Engineer: The target is the Tol-pal system-associated acyl-CoA thioesterase from Pseudomonadota: MSAAGPSQGANTPRLGAARRRSRKRGGPFVFPVRVYYEDTDAAGVVYYANYLKYMERARTEWLAALGFPLAAFERSHGIAFVVHRVEIDFLQPARLNDTLDVTVEAAERGLSRLAAMQSCRRDGVALTNAQVTLACVDTVRWRPTRIPKPLRDVLDPTE

The starting design is a 65-residue minibinder: MIVIKARMKDGRIHVVLEFPGLSYEKVVKIFEELQKKAQEYWKTNNEEALQEAVEKLQRKFSEED

Computed backbone of the complex, before any changes:
């Protein structure tokens, strides 16, 4: 089946079906976002902070697609992911009614930190590029803790 | 200790924020305030005023810790 137009449903089992990647698993995760009126200023341009919100939603969906629904994963392991660093370029504005492809690729990982490369793209053109680094912390003492093994195993798969 | 860097290049804005591990809500608020300041500067190409605004934001959010 050819790629159908994107559904507004966030949990479609075909999130990867919109991608043109080959059978390899290394392609970026893509989450579609429609820009709504509430996201924009009076000129119809998306506020900078809303790109961060789109990127956060995409990371949440990415972890869920890997088998780690965020709230349940955090509760079961007694952890939370917090933001350690954001580096972002705002290249061109997104506008009311745009459909954006919000990408996630896992990047360099430490014991308690996970970096992701993300982009908000319109028709294949990057409107923003970012690297976001999350820190894994325990929720009892709020100190750095090791990323749980189930997630580590998925991020470093045998192929 | 919160680090905020912002610079303009070719009509584009590059921002780096680095925190000891901060809530997502604070990240959003910093970008909201930065955008208000940055909109004033690219018509004037006033890098010194941008850096003053960044320093003020850095102090504000460091004091709230």
């Amino acid at each position: 089946m050819s790629a159908a137009g994107p559904s507004q449903g966030a949990n479609t089992p075909r999130l990867g079906a919109a991608r043109r990647r080959s059978r390899k698993r290394g392609g970026p995760f893509v989450f579609p976002v429609r820009v709504y009126y509430e996201d924009t200023d009076a000129a119809g341009v998306v506020y900078y902070a809303n790109y961060l919100k789109y990127m956060e939603r995409a990371r949440t969906e990415w972890l869920a697609a890997l088998g780690f629904p965020l709230a349940a994963f955090e509760r079961s392991h007694g952890i939370a992911f917090v933001v350690h660093r954001v580096e972002i370029d705002f290249l061109q504005p997104a506008r009311l009614n745009d459909t954006l492809d919000v990408t996630v690729e896992a990047a360099e990982r430490g014991l308690s930190r996970l970096a992701a490369m993300q982009s908000c793209r319109r028709d294949g053109v990057a409107l923003t590029n970012a690297q976001v680094t999350l820190a894994c912390v325990d929720t009892v003492r709020w100190r750095p803790t090791r990323i749980p093994k189930p997630l580590r195993d998925v991020l470093d798969p045998t192929e | 200790m919160i680090v905020i860097k912002a610079r303009m290049k070719d009509g584009r804005i590059h921002v780096v924020l680095e925190f000891p591990g901060l809530s997502y809500e604070k990240v959003v608020k910093i970008f909201e305030e930065l955008q208000k300041k940055a909109q004033e500067y690219w018509k004037t190409n006033n890098e010194e005023a941008l850096q003053e605004a960044v320093e003020k934001l850095q102090r504000k959010f460091s004091e709230e810790d």

How does it sit?

Analyst: The binder's second strand pairs with a target strand, making backbone hydrogen bonds from His84 to Phe90. The binder's first helix lies against target Tyr47, a helix carrying Tyr48, Ala49, Leu52, Lys53 and Glu56, and the neighbouring strand. All structures and effects on binding here are computed, not measured.

Engineer: Binder Val15 makes a backbone hydrogen bond with target Ile88. Imagine a mutant differing only by V15T. How does its affinity compare?

Analyst: Predicted affinity is far lower, and no reliable binding pose emerges. Threonine has nearly valine's shape, so its polar hydroxyl is the likely problem.

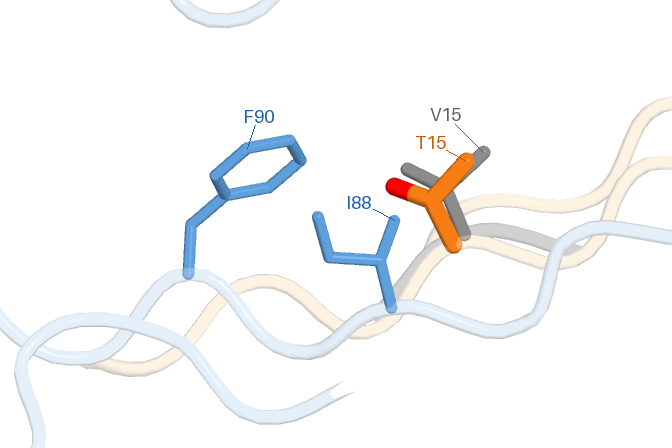
V15T near target Ile88 and Phe90, with the old side chain gray, the new one orange and target residues blue. These views use one predicted model apiece and draw its polar contacts as dashes; the text counts only contacts that most of the models share.

Engineer: Does V15A, at that same position opposite Ile88, strengthen or weaken the complex?

Analyst: It weakens it, by prediction. The backbone bond survives, but alanine fills less space and favors strands less, which may explain the loss.

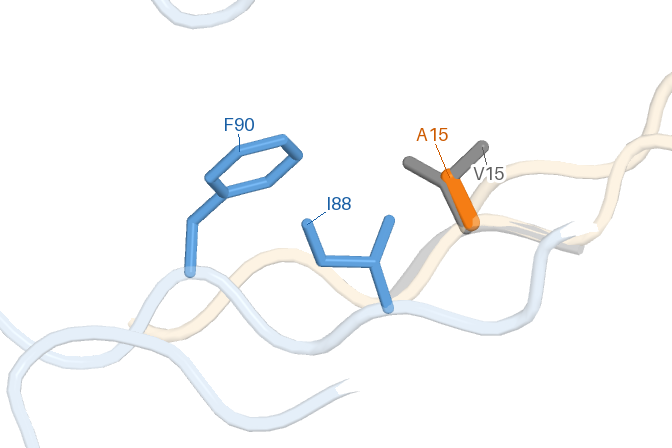
V15A near target Ile88 and Phe90.

Engineer: Binder Leu17 pairs with the backbone of target Val86. Does L17F enhance affinity?

Analyst: No, predicted affinity is diminished, and the mutant's placement is uncertain. The ring may be too bulky here.

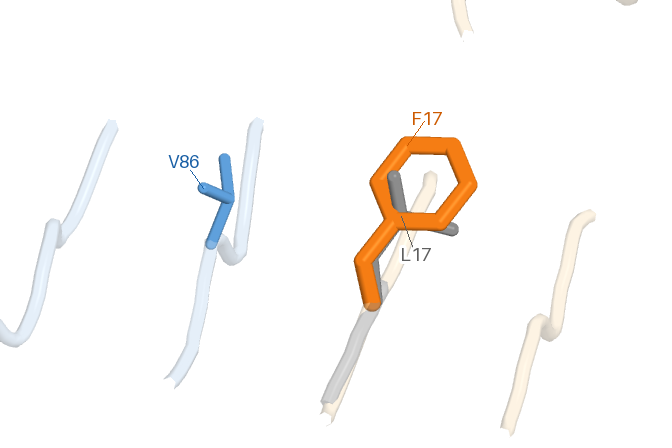
L17F near target Val86.

Engineer: Back to Val15, the partner of target Ile88. What happens with V15K?

Analyst: Predicted binding decreases sharply, with no dependable pose. A charge probably suits these hydrophobic surroundings poorly. Taken with threonine and alanine, this suggests the position needs nonpolar bulk.

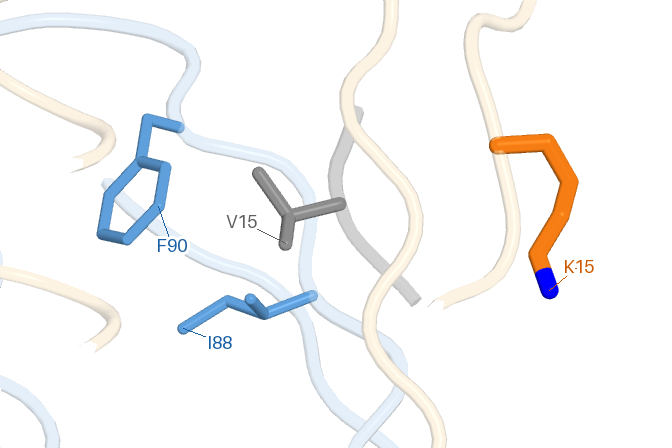
V15K laid onto the earlier design's pose, near target Ile88 and Phe90.

Engineer: Binder Ile13 rests against target Tyr48 and pairs with Phe90's backbone. How does I13T compare?

Analyst: Predicted affinity is roughly unchanged. Threonine keeps those contacts, touches Phe90 and hydrogen-bonds to Tyr48, which may compensate for its greater polarity.

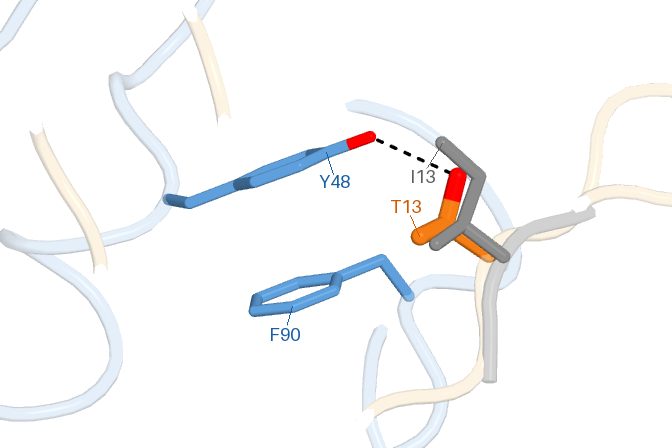
I13T near target Tyr48 and Phe90.

Engineer: Binder Phe19 lies against target Val83 and His84, and its backbone bonds to His84. Does F19A strengthen or weaken the complex?

Analyst: It strengthens it greatly in the prediction, and this mutant becomes the running best. Alanine keeps the backbone pairing with His84, and binder Pro20 now touches that residue, though binder Leu22 loses its bond to Val83. The contacts don't explain so large a gain; perhaps the ring crowds the strand's end.

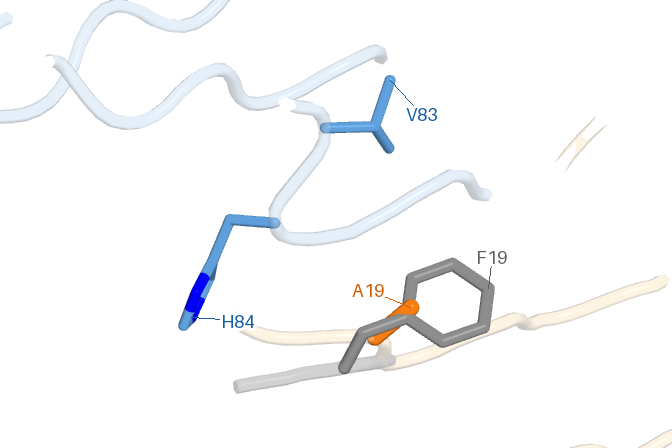
F19A near target Val83 and His84.

Engineer: Binder Val16 touches target Glu87. Does V16I enhance affinity over the new running best?

Analyst: No, predicted affinity is comparable. Isoleucine makes the same contact, and its extra carbon apparently adds little.

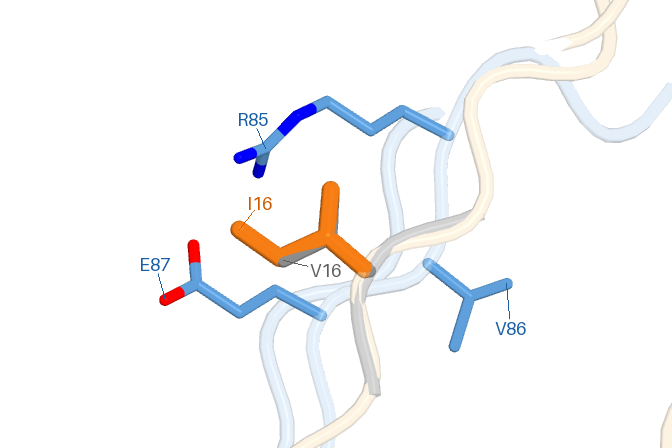
V16I near target Arg85, Val86 and Glu87.

Engineer: What happens with L17R, where the binder's leucine pairs with target Val86?

Analyst: Predicted binding falls steeply. The backbone bond remains, but binder His14 loses its hydrogen bond to target Glu87. A long, charged side chain probably fits badly beside hydrophobic Val86.

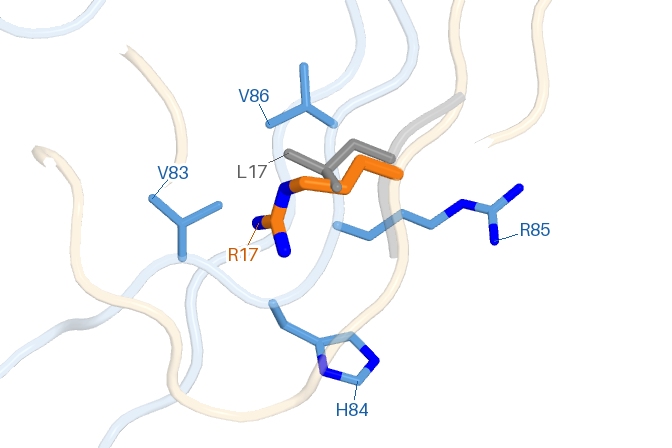
L17R near target Val83, His84, Arg85 and Val86.

Engineer: And how does L17I compare, opposite the same Val86?

Analyst: Predicted affinity is higher, so it joins F19A in the running best. The Val86 bond holds, and binder Glu18 and Ala19 gain hydrogen bonds to target His84 as Pro20 loses contact. Isoleucine branches next to the backbone, which favors strands, so it may steady the pairing without phenylalanine's bulk or arginine's charge.

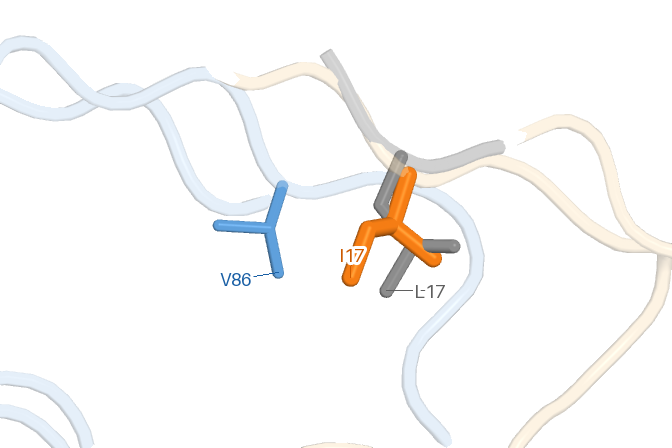
L17I near target Val86.

Engineer: In the binder's helix, Val28 touches target Lys53. Does V28M strengthen or weaken the complex?

Analyst: Neither, by prediction. Methionine also reaches target Ala49, but binder Val27 loses touch with target Leu52, so the effects may cancel.

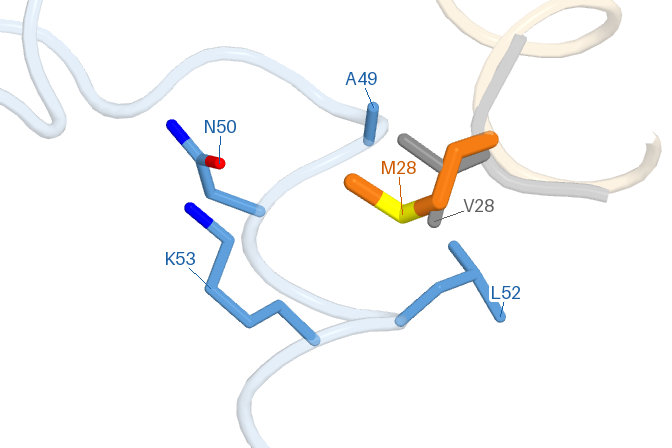
V28M near target Ala49, Asn50, Leu52 and Lys53.

Engineer: Binder Ala19 hydrogen-bonds to target His84 through its backbone. Does A19P enhance affinity?

Analyst: No, predicted affinity is greatly diminished. Proline touches Val83 and His84, but the hydrogen bonds to His84 vanish, including binder Glu18's. Proline has no backbone NH to donate, which probably undoes this end of the pairing.

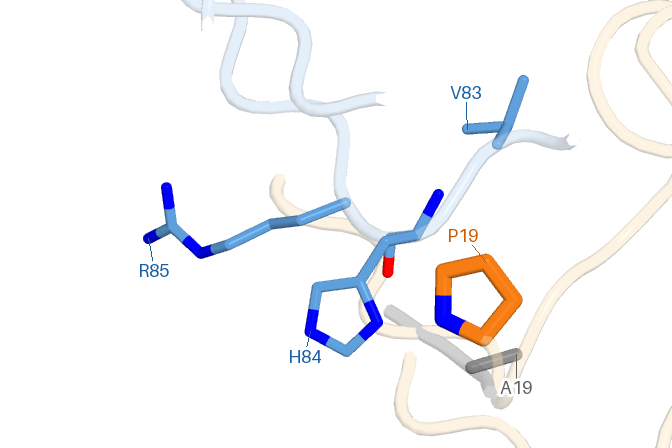
A19P near target Val83, His84 and Arg85.

Engineer: In the running best, Ile13 touches target Tyr48 and Phe90 and pairs with Phe90's backbone. What does I13T do on this background?

Analyst: Predicted binding stays put. Threonine again retains the contacts and hydrogen-bonds to Tyr48, whose polar group seems to accommodate it.

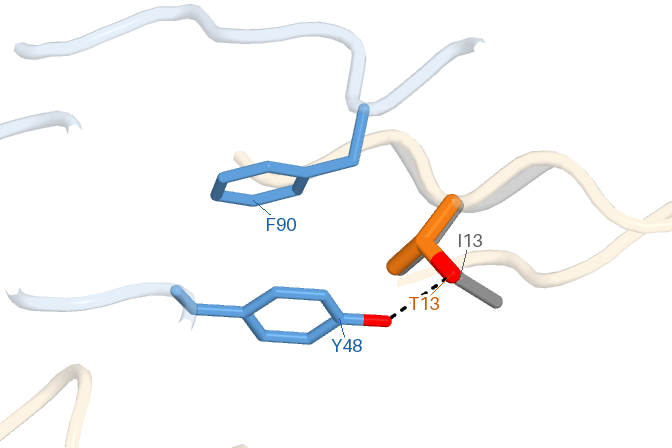
I13T near target Tyr48 and Phe90.

Engineer: Binder Gln35 sits against target Tyr47 and Tyr48 and hydrogen-bonds to Tyr48's backbone. How does Q35E compare?

Analyst: Predicted affinity is lower. Glutamate keeps those contacts and adds a bond to target Ala49's backbone, while binder Glu18 and Ala19 lose hydrogen bonds to target His84. The local contacts don't explain the drop, though sheltering a charge from water may be costly.

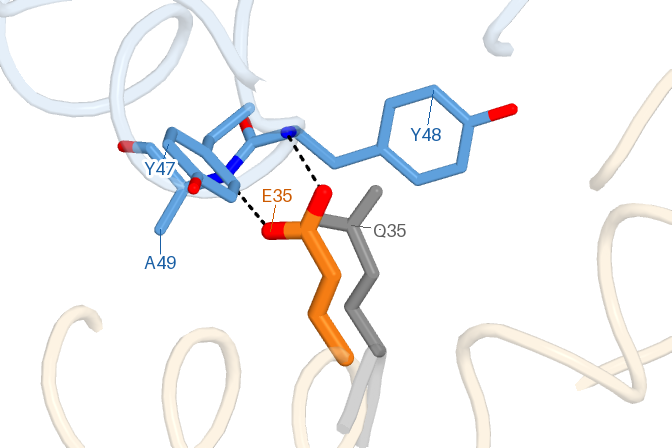
Q35E near target Tyr47, Tyr48 and Ala49.

Engineer: Binder Val27 nestles against target Leu52 and Val83. Does V27Q strengthen or weaken the complex?

Analyst: It is predicted to weaken it considerably. Glutamine only grazes target Leu52, Val83 and Val86, and neighbouring helix contacts rearrange. A polar amide is probably a poor match for this hydrophobic patch.

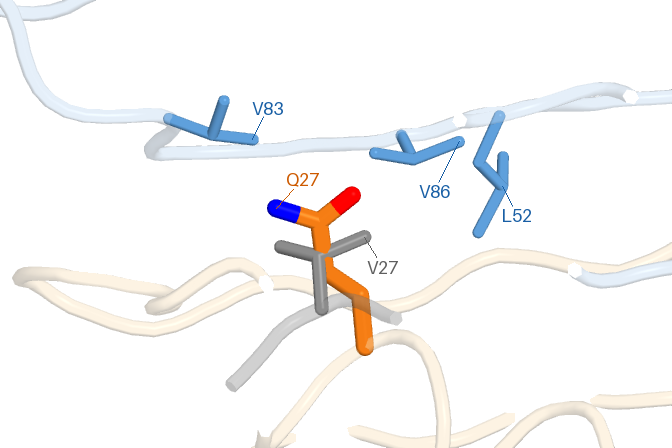
V27Q near target Leu52, Val83 and Val86.

Engineer: Binder Phe31 contacts target Ala49, Leu52, Val86, Ile88 and Phe90. Does F31M enhance affinity?

Analyst: No, predicted affinity is comparable. Methionine gives up Val86 and Ile88, keeps the others and gains target Tyr48. A large, flexible hydrophobic side chain seems able to replace the ring.

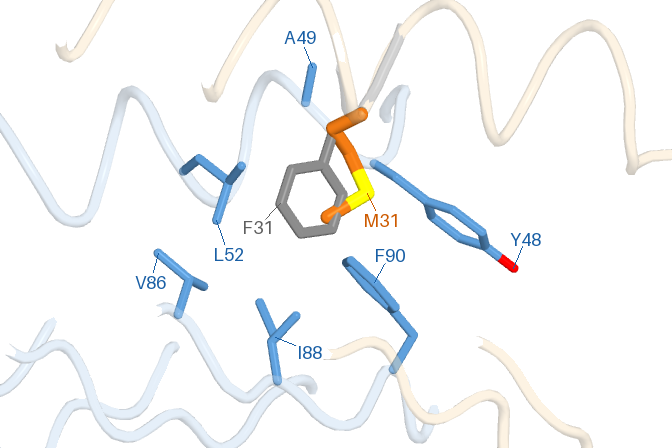
F31M near target Tyr48, Ala49, Leu52, Val86, Ile88 and Phe90.

Engineer: What happens with Q35L, replacing the glutamine that touches target Tyr47 and bonds to Tyr48's backbone?

Analyst: Predicted binding decreases sharply. Leucine touches target Tyr48 and Phe90 but loses Tyr47 and cannot make the hydrogen bond, the likely cause. A new salt bridge between binder Glu32 and target Lys53 doesn't make up for it.

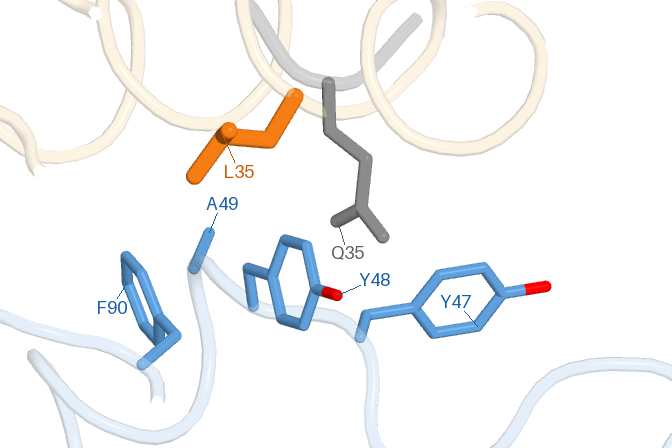
Q35L near target Tyr47, Tyr48, Ala49 and Phe90.

Engineer: Binder Arg12 leans on target Leu91. How does R12K compare?

Analyst: Predicted affinity is about the same. Lysine keeps that contact, probably because it offers a similar hydrocarbon stem.

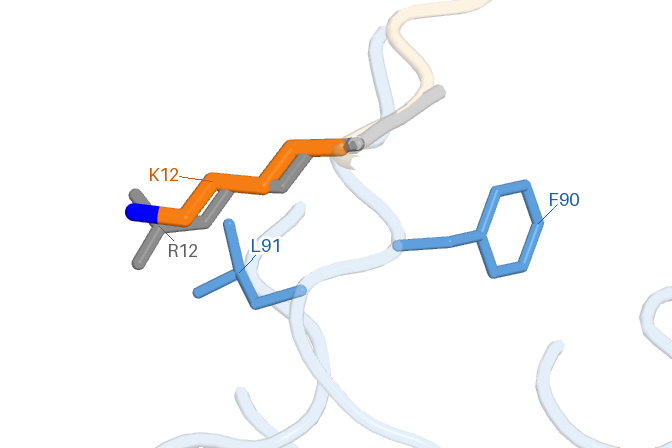
R12K near target Phe90 and Leu91.

Engineer: Does Q35K strengthen or weaken the complex, given Gln35's hold on target Tyr47 and Tyr48?

Analyst: It weakens it greatly in the prediction. Lysine touches Tyr47 and forms a salt bridge with target Asp41, but loses the bond to Tyr48's backbone. That bond seems important: glutamate keeps it and suffers less than leucine or lysine.

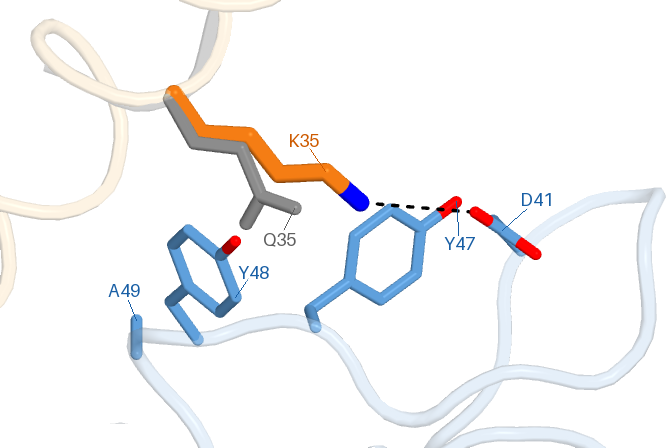
Q35K near target Asp41, Tyr47, Tyr48 and Ala49.

Engineer: Which design is best overall?

Analyst: The one carrying F19A and L17I, which is predicted to bind far better than the start and has a confidently modelled interface: MIVIKARMKDGRIHVVIEAPGLSYEKVVKIFEELQKKAQEYWKTNNEEALQEAVEKLQRKFSEED

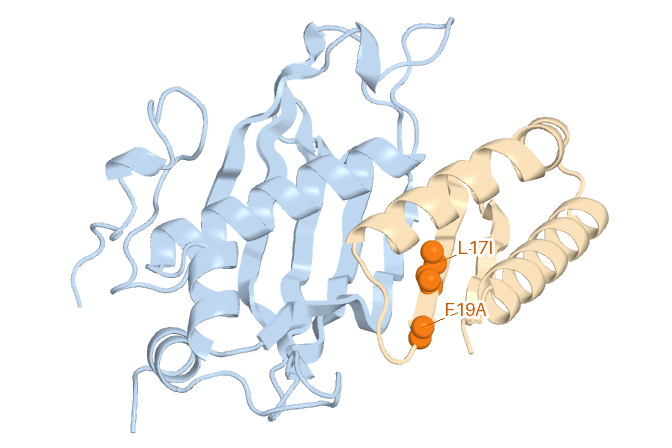
The final complex, with the target pale blue, the binder pale orange and the side chains that differ from the start as orange spheres.

Engineer: So what does this target want from a binder?

Analyst: The predictions favor an intact strand pairing along target His84 to Phe90. On the binder, that means nonpolar, branched side chains: valine at 15 and isoleucine at 17. Position 19 does best with alanine, which is small and keeps its backbone NH. In the binder's helix, they favor valine at 27 against target Leu52 and Val83, phenylalanine or methionine at 31, and neutral glutamine at 35, bonded to target Tyr48's backbone. Positions 12, 13, 16 and 28 tolerate the changes tried.

They disfavor polar or undersized side chains at 15, charge or a ring at 17, phenylalanine or proline at 19, and a polar amide at 27. At 35, trading glutamine for a charged or purely hydrophobic side chain lowers predicted binding, even when a new salt bridge forms.